Researcher: A tryptophan sits just ahead of the catalytic cysteines of our target, a thioredoxin from Bifidobacteriaceae. How does our 73-residue minibinder meet it?

Target sequence: MATHAVTSQDFNQVVESNDLVFVDFWATWCGPCRAFGPTFEKASEANPDVYFAKVDIDQNPDLATAAKVQAVPTLMVVKKQQIIFQQAGALRASDLDDLISQAKALDMDAAASDGDTASSGDAKVKTPSSQSER

Starting binder: PPPPGSSPGAGKRDMLYNVLDELYRERRGRLSDEDWELIKRRLVERYPMFDPEFAEENKEEFKEMIREWLRQQ

Predicted starting complex, target first:
């Protein structure tokens, strides 16, 4: 599946509707972001069962702020409405592939048992560091 | 530490305004959109991911933001 441009207006719906979401926070002025874009797009085509979102931080400053994005590119992974990974910097294709495999294999049942009893209506973009999950 | 008026965000407006605030103070208010090369150089110095070629290709957008910021000083 190809990547999707995602905004602050539809991000919550995206994470509510998809069990695994990879988010590329990027900007047009960012050289490394343009270099990473093809890697992210290729991964999206290889993994149609995973939602690949691209968020332009200049067009979505509130979402970037809520995710505490301080540098681009930043990759964020959301599984079952919880952020399970966030790192500034582009990943090599092999590292992205490994991360996708790990994210798919991650057993959220122990961690998500509390989350599954909670309403999915609480699945706004909130970083795990701003929540009591740590 | 960053001046109180600076934004710690990662967007291009935030980065630009941080640089403008620094340069405006350093130059005692002598700053205009004609100082584009100086501003662009400081952006690259402060933000390693910032592509100066993109900034040059979109110079008028940056200059408009510079003028907007200056009008509020």
């Amino acid at each position: 599946m190809a990547t999707h441009a995602v905004t602050s207006q539809d991000f919550n719906q995206v994470v509510e509707s998809n069990d695994l979401v990879f988010v590329d926070f990027w900007a047009t002025w960012c050289g490394p972001c343009r270099a990473f874009g093809p890697t992210f797009e290729k991964a999206s085509e290889a993994n149609p069962d995973v939602y690949f979102a691209k968020v332009d931080i200049d067009q979505n400053p509130d979402l970037a702020t809520a995710a505490k994005v301080q540098a681009v590119p930043t990759l964020m992974v959301v599984k079952k409405q919880q952020i399970i990974f966030q790192q500034a910097g582009a990943l090599r294709a092999s590292d992205l592939d490994d991360l996708i495999s790990q994210a798919k294999a991650l057993d959220m049942d122990a961690a998500a048992s509390d989350g599954d009893t909670a309403s999915s209506g609480d699945a706004k973009v909130k970083t795990p560091s701003s929540q009591s999950e740590r | 530490p960053p001046p109180p008026g600076s934004s710690p965000g990662a967007g291009k407006r935030d980065m630009l305004y941080n640089v403008l605030d620094e340069l405006y103070r350093e130059r005692r208010g002598r700053l205009s959109d004609e100082d584009w090369e100086l501003i662009k150089r400081r952006l690259v110095e402060r933000y390693p991911m910032f592509d100066p070629e993109f900034a040059e290709e979109n110079k008028e957008e940056f200059k408009e933001m510079i003028r907007e910021w200056l009008r509020q000083q």

Modeller: Every structure and outcome here is computed, with no experiment behind it. Binder residues Lys12, Met15, Met49, Phe50 and Phe54 surround that tryptophan, Trp29, which lies in a target loop. The binder's Asp51 hydrogen-bonds to it, backbone to backbone, and forms a salt bridge with target Arg34.

Researcher: In the binder's first helix, Lys12 and Met15 touch target Trp29, and Lys12 also meets target Asp58 through packing and a backbone hydrogen bond. Does p.Lys12Tyr/p.Met15Ala leave binding unchanged?

Modeller: No, predicted binding goes down, and no reliable pose emerges. Either mutation could be responsible. The starting design remains the incumbent, the best so far, on which each new candidate is built.

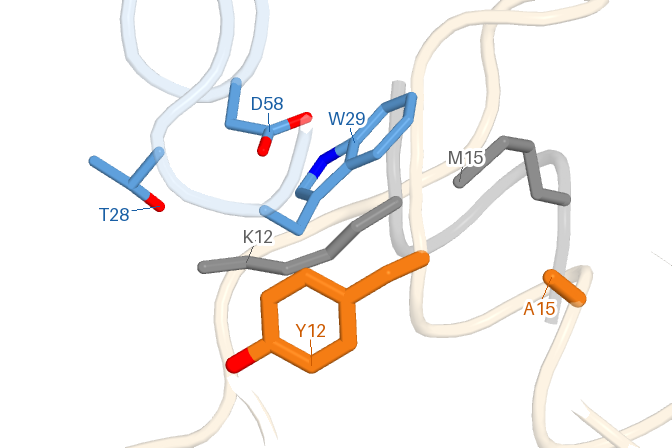
The p.Lys12Tyr/p.Met15Ala sites, with old side chains gray, new ones orange, and target Thr28, Trp29 and Asp58 blue. Each close-up shows one of several predicted models, with close polar atoms joined by dashes; some don't hold up in repeat predictions, and the text doesn't count them.

Researcher: Binder Phe50, in a loop, rests on target Trp29, while Phe54, in the binder's third helix, touches target Thr28 and Trp29. Could p.Phe50Met/p.Phe54Tyr give a tighter hold?

Modeller: Yes, a tighter hold is predicted, and both mutations carry forward. Each position keeps its partners, though binder Met49 loses contact with target Cys30. Flexible methionine may fit the ring better, or tyrosine's hydroxyl may suit the polar threonine; their effects can't be separated.

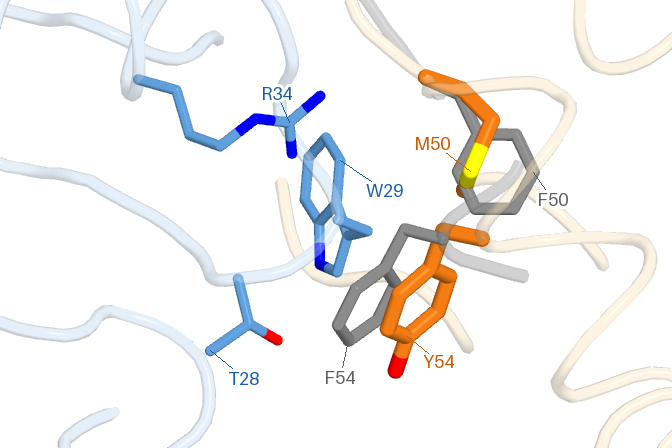
The p.Phe50Met/p.Phe54Tyr sites with target Thr28, Trp29 and Arg34.

Researcher: The binder's loop residue Met49 lies against target Trp29 and Pro32 and shares a backbone hydrogen bond with target Gly31. Does p.Lys12Ala/p.Met49Phe, which also trims the lysine beside Trp29, improve complementarity?

Modeller: No, predicted binding worsens greatly, with no dependable placement. Alanine may leave a gap, or the rigid phenyl ring may crowd the site.

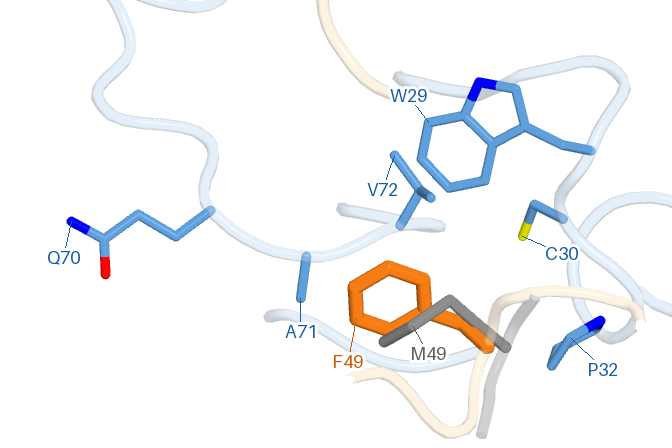
The p.Met49Phe site with target Trp29, Cys30, Pro32 and Ala71.

Researcher: Quick question: with binder Lys12 contacting target Trp29 and Asp58, does p.Lys12Arg make it bind better?

Modeller: No, it is expected to bind far worse. Arginine keeps the charge, touches both residues and retains the backbone hydrogen bond, so the contacts don't explain the drop.

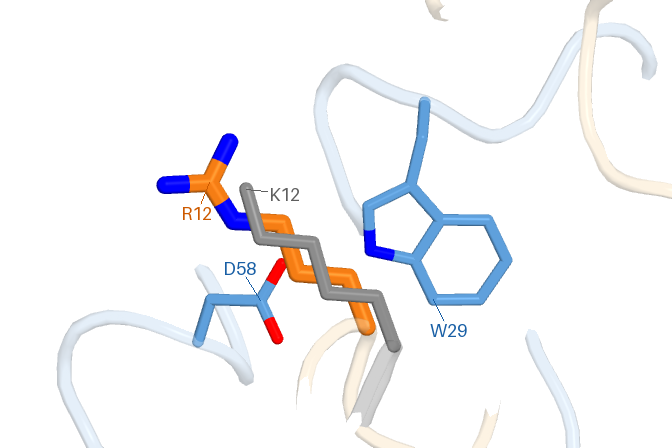
The p.Lys12Arg site with target Trp29 and Asp58.

Researcher: Binder Met50 leans on target Trp29. Which way does p.Met50Ala shift affinity?

Modeller: Downward; predicted affinity drops steeply, and the pose becomes uncertain. A lone methyl group probably can't cover the tryptophan surface that methionine reaches.

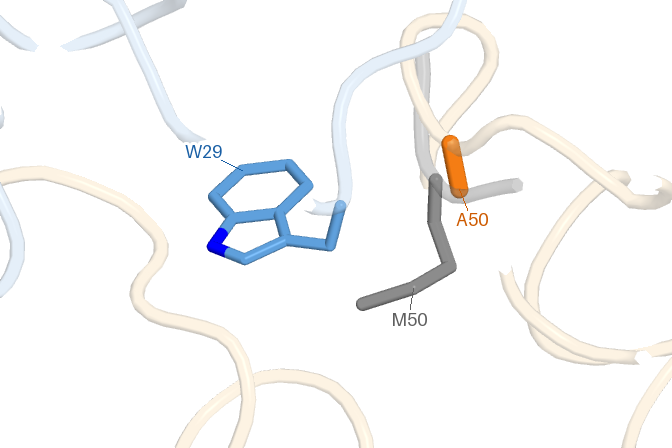
The p.Met50Ala site with target Trp29.

Researcher: Ser7, in the binder's opening loop, has no lasting target contact. Does p.Ser7Tyr leave binding unchanged?

Modeller: No, computed binding goes down. Tyrosine reaches target Ile57, Val69 and Gln70 and hydrogen-bonds to Gln70, backbone to backbone, but binder Ala10 loses its own contact with Gln70. The new contacts may come at the cost of a better loop arrangement.

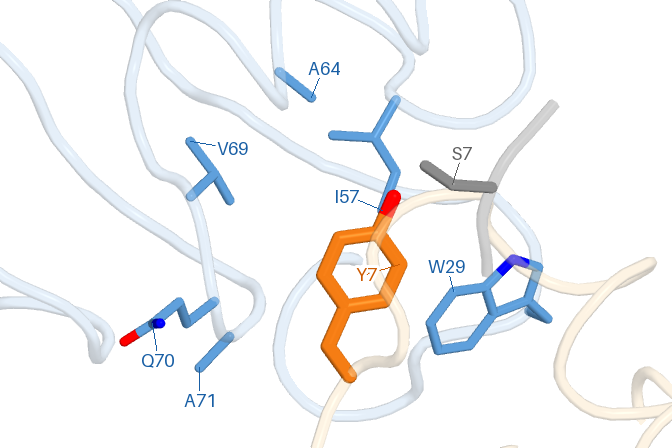
The p.Ser7Tyr site with target Ile57, Val69 and Gln70, the old binder overlaid on the new pose.

Researcher: Could p.Lys12Met, replacing the lysine that meets target Trp29 and Asp58, tighten the hold?

Modeller: No, the modelled hold is much looser, with no convincing pose. Methionine is long but neutral, so losing the positive charge near Asp58 may matter, although arginine shows that charge alone isn't enough.

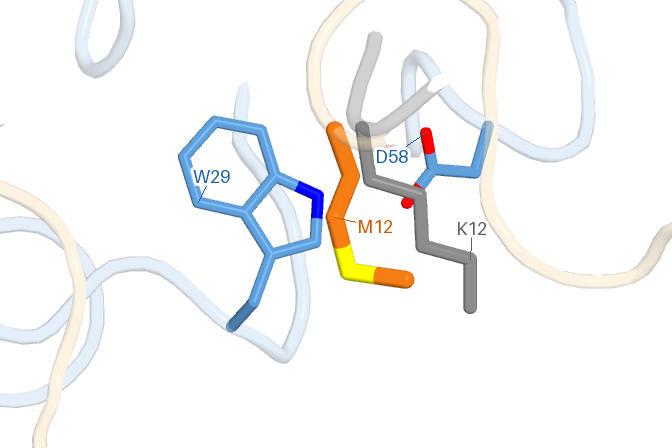
The p.Lys12Met site with target Trp29 and Asp58.

Researcher: In the binder's loop, Met49 engages target Trp29, Gly31 and Pro32, while binder Asp51 links to target Trp29 and Arg34. Does p.Met49Trp/p.Asp51Gln improve the fit?

Modeller: No, predicted binding worsens sharply, and the binder can't be placed with confidence. Added bulk, lost charge or both could be the cause.

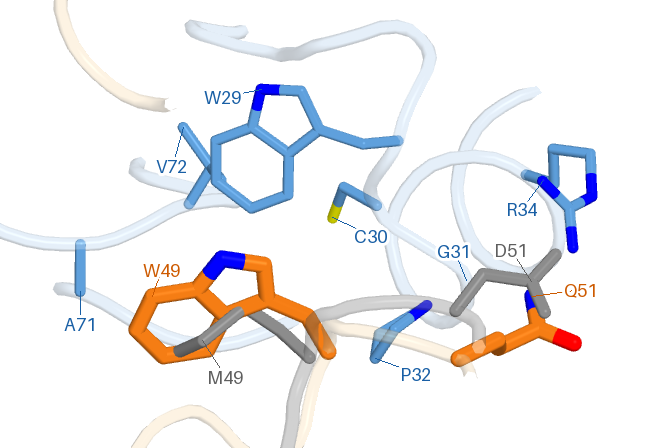
The p.Met49Trp/p.Asp51Gln candidate overlaid on the earlier pose, with target Trp29, Gly31, Pro32 and Arg34.

Researcher: Does p.Asp51Gln alone, at the salt bridge to target Arg34, make it bind better?

Modeller: No, it is predicted to bind far worse, again without a trustworthy pose. Glutamine can hydrogen-bond but is longer and uncharged, which suggests that the salt bridge helps anchor this loop.

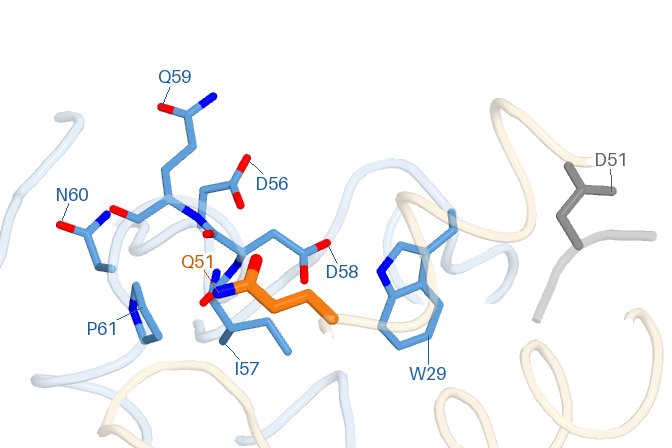
The p.Asp51Gln candidate overlaid on the earlier pose, with target Trp29, Ile57 and Asp58.

Researcher: The binder's loop residue Ala10 touches target Gln70, and its Lys12 meets target Trp29 and Asp58. Predict how p.Ala10Glu/p.Lys12Glu shifts affinity.

Modeller: Downward; expected affinity falls a long way, and no clear pose remains. Two new carboxylates may be repelled by the target's Asp58, though neither mutation is isolated here.

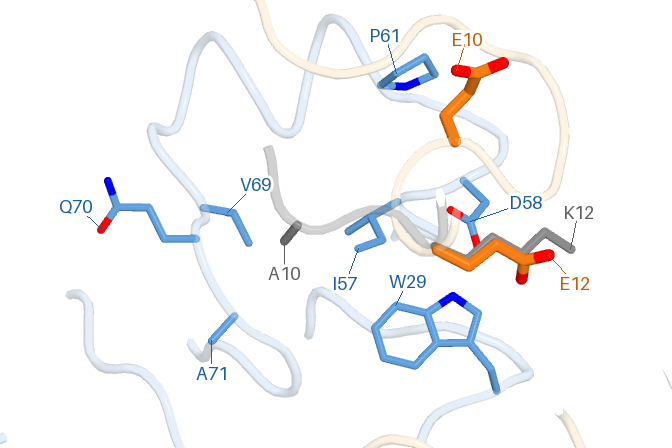
The p.Ala10Glu/p.Lys12Glu candidate overlaid on the earlier pose, with target Trp29, Asp58 and Gln70.

Researcher: Does p.Ala10Leu, enlarging the side chain against target Gln70, leave binding unchanged?

Modeller: No, modelled binding goes down. Leucine touches target Ile57, Gln70 and Ala71, and binder Asp51 gains contact with target Gly31. Those gains don't account for the result; perhaps the loop sits more comfortably with a small residue.

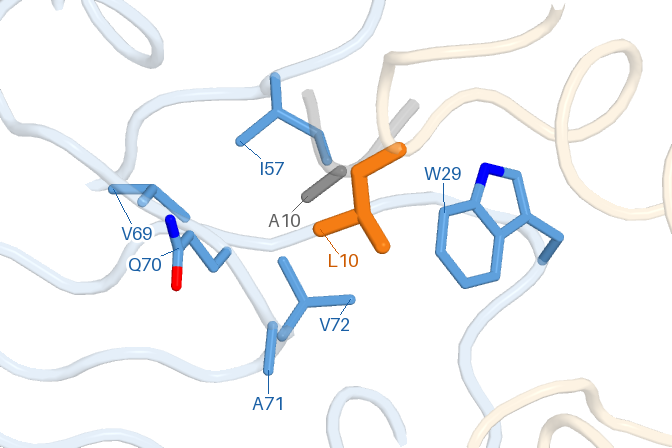
The p.Ala10Leu site with target Ile57, Gln70 and Ala71.

Researcher: Could p.Met50Tyr, exchanging the methionine on target Trp29 for a ring, give a tighter hold?

Modeller: No, the predicted hold is far looser and the placement unreliable. With alanine also disfavored, this position seems to need nonpolar reach, and tyrosine may be too rigid or too polar.

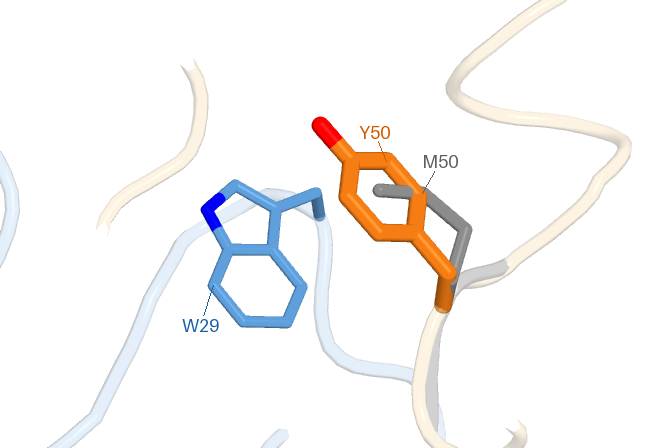
The p.Met50Tyr site with target Trp29.

Researcher: Binder Met49 and Asp51 together contact target Trp29, Gly31, Pro32 and Arg34. Does p.Met49Ile/p.Asp51Val improve complementarity?

Modeller: No, computed binding worsens greatly, leaving no credible pose. Valine can't form the salt bridge, and two side chains that branch near the backbone might distort the loop's hydrogen bonds.

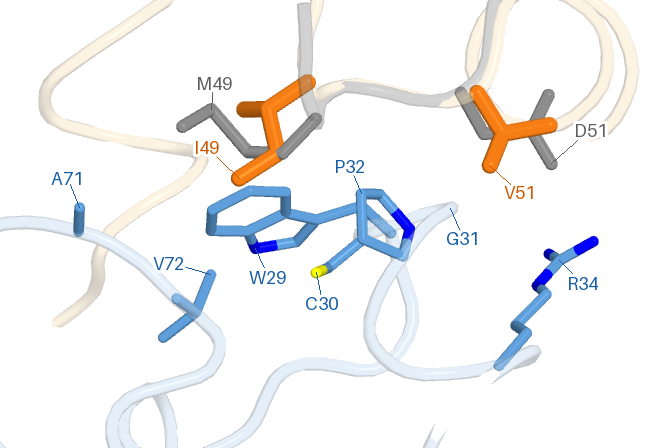
The p.Met49Ile/p.Asp51Val sites with target Trp29, Gly31, Pro32 and Arg34.

Researcher: Binder Ser7 still has no regular partner on the target. Does p.Ser7His make it bind better?

Modeller: Yes, predicted binding goes up, and this candidate becomes the incumbent. Histidine makes no persistent target contact either, so the gain has no direct explanation. An effect on the loop's shape is possible.

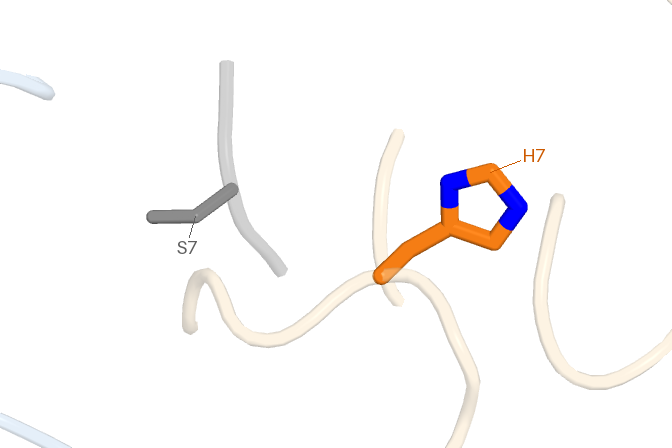
The p.Ser7His site, the old binder overlaid on the new pose, with no target residue near enough to draw.

Researcher: In this incumbent, Lys12 lies against target Trp29 and Asp58, with its backbone hydrogen bond to the latter. Which way does p.Lys12Tyr alone move affinity?

Modeller: Downward, by a large predicted margin. Tyrosine keeps only the Trp29 contact, and the pose shifts. Binder Ala10 leaves target Gln70, and binder Tyr54 loses a hydrogen bond it makes to target Thr28 in the incumbent. The ring apparently can't serve both of lysine's partners.

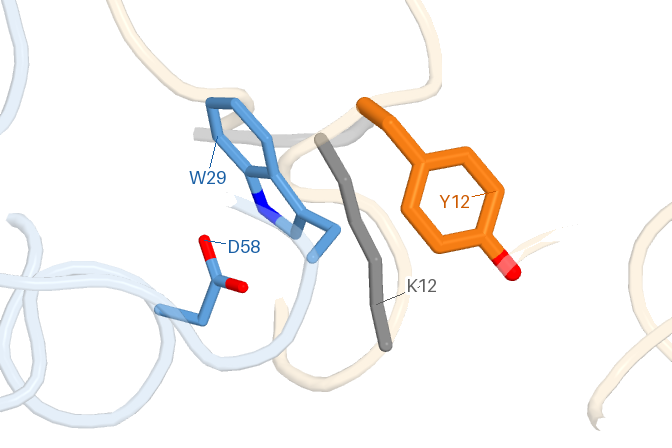
The p.Lys12Tyr site with target Trp29 and Asp58.

Researcher: Met15 reaches from the binder's first helix to target Trp29. Does p.Met15Leu leave binding unchanged?

Modeller: No, predicted binding goes up greatly, and the mutation joins the incumbent. Leucine still touches Trp29, while the hydrogen bond from binder Tyr54 to target Thr28 disappears. The contacts alone don't explain the gain, but leucine suits helices and is less flexible, so it may offer the ring a firmer surface.

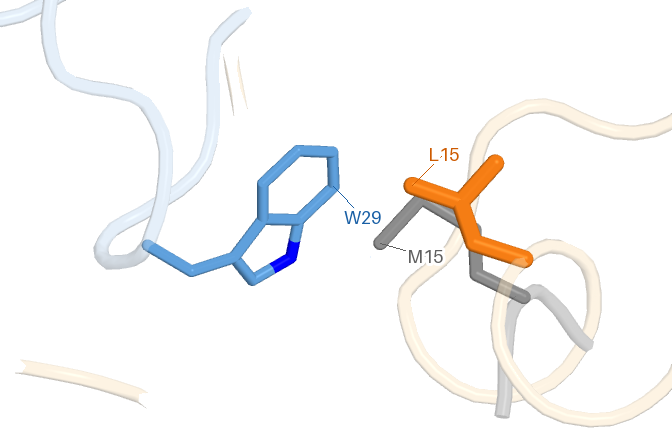
The p.Met15Leu site with target Trp29.

Researcher: The binder's loop residue Gly11 just grazes target Trp29, Ile57 and Asp58, and binder Tyr54 rests on target Thr28 and Trp29. Could p.Gly11Tyr/p.Tyr54His tighten the hold?

Modeller: No, a much looser hold is expected, and the pose is unresolved. There may be no room for tyrosine in place of glycine, or the smaller histidine may cover Trp29 less well.

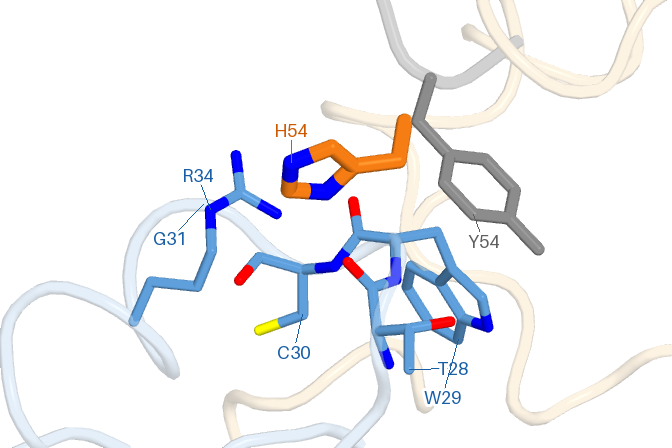
The p.Tyr54His site overlaid on the earlier pose, with target Thr28, Trp29 and Arg34.

Researcher: Binder Met49 meets target Trp29, Gly31 and Pro32, and binder Tyr54 meets target Thr28 and Trp29. Does p.Met49Glu/p.Tyr54Phe improve the fit?

Modeller: No, predicted binding is about the same, so the incumbent stays. Both positions keep their contacts, including the backbone bond to Gly31. Glutamate's methylene groups may stand in for methionine's, and the tyrosine hydroxyl may be dispensable, though opposing effects could cancel.

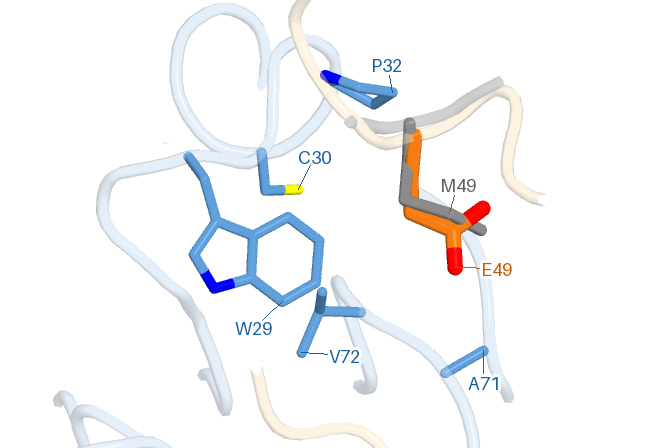
The p.Met49Glu site with target Trp29, Cys30 and Pro32.

Researcher: Binder Leu15 sits against target Trp29. Does p.Leu15Phe make it bind better?

Modeller: No, it is modelled to bind worse. Phenylalanine still touches Trp29, as methionine and leucine do, so the preference probably reflects side-chain shape.

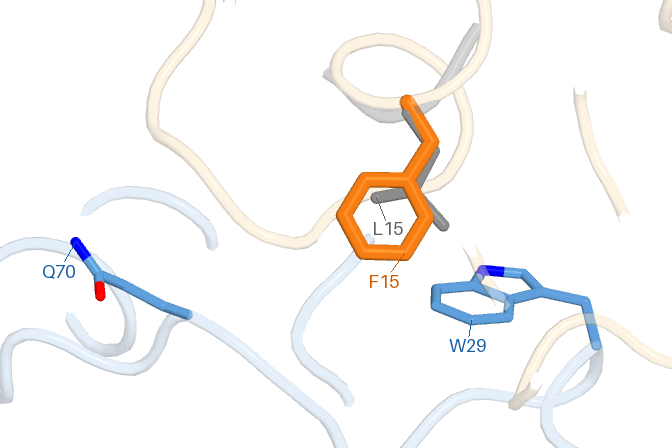
The p.Leu15Phe site with target Trp29 and Gln70.

Researcher: Which candidate ranks highest overall?

Modeller: The one carrying p.Ser7His/p.Met15Leu/p.Phe50Met/p.Phe54Tyr. Its predicted binding is far better than the starting design's, and its interface is modelled with confidence.

Final binder: PPPPGSHPGAGKRDLLYNVLDELYRERRGRLSDEDWELIKRRLVERYPMMDPEYAEENKEEFKEMIREWLRQQ

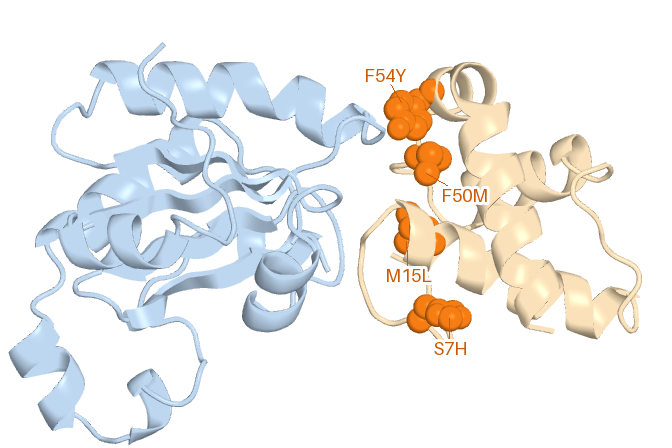
The whole final complex, with the target pale blue, the binder pale orange and side chains that differ from the start as orange spheres.

Researcher: What does this target want from a binder?

Modeller: The predictions favor a close-fitting collar around target Trp29. On the binder, that means leucine at 15, methionine over alanine or tyrosine at 50, and tyrosine or probably phenylalanine at 54. They also favor two charged binder residues beside the ring: Lys12 by target Asp58, where even arginine is a poor substitute, and Asp51 paired with target Arg34.

Binder position 49 appears to accept methionine or glutamate, lying against target Trp29 and Pro32 with its backbone bonded to target Gly31. Binder Ala10 is enough to meet target Val69, Gln70 and Ala71 in the final model, and histidine is favored at binder position 7 for unclear reasons.

The predictions argue against replacing the binder's Lys12, neutralizing its Asp51, putting phenylalanine at 15, or enlarging residues of its opening loop merely to gain contacts.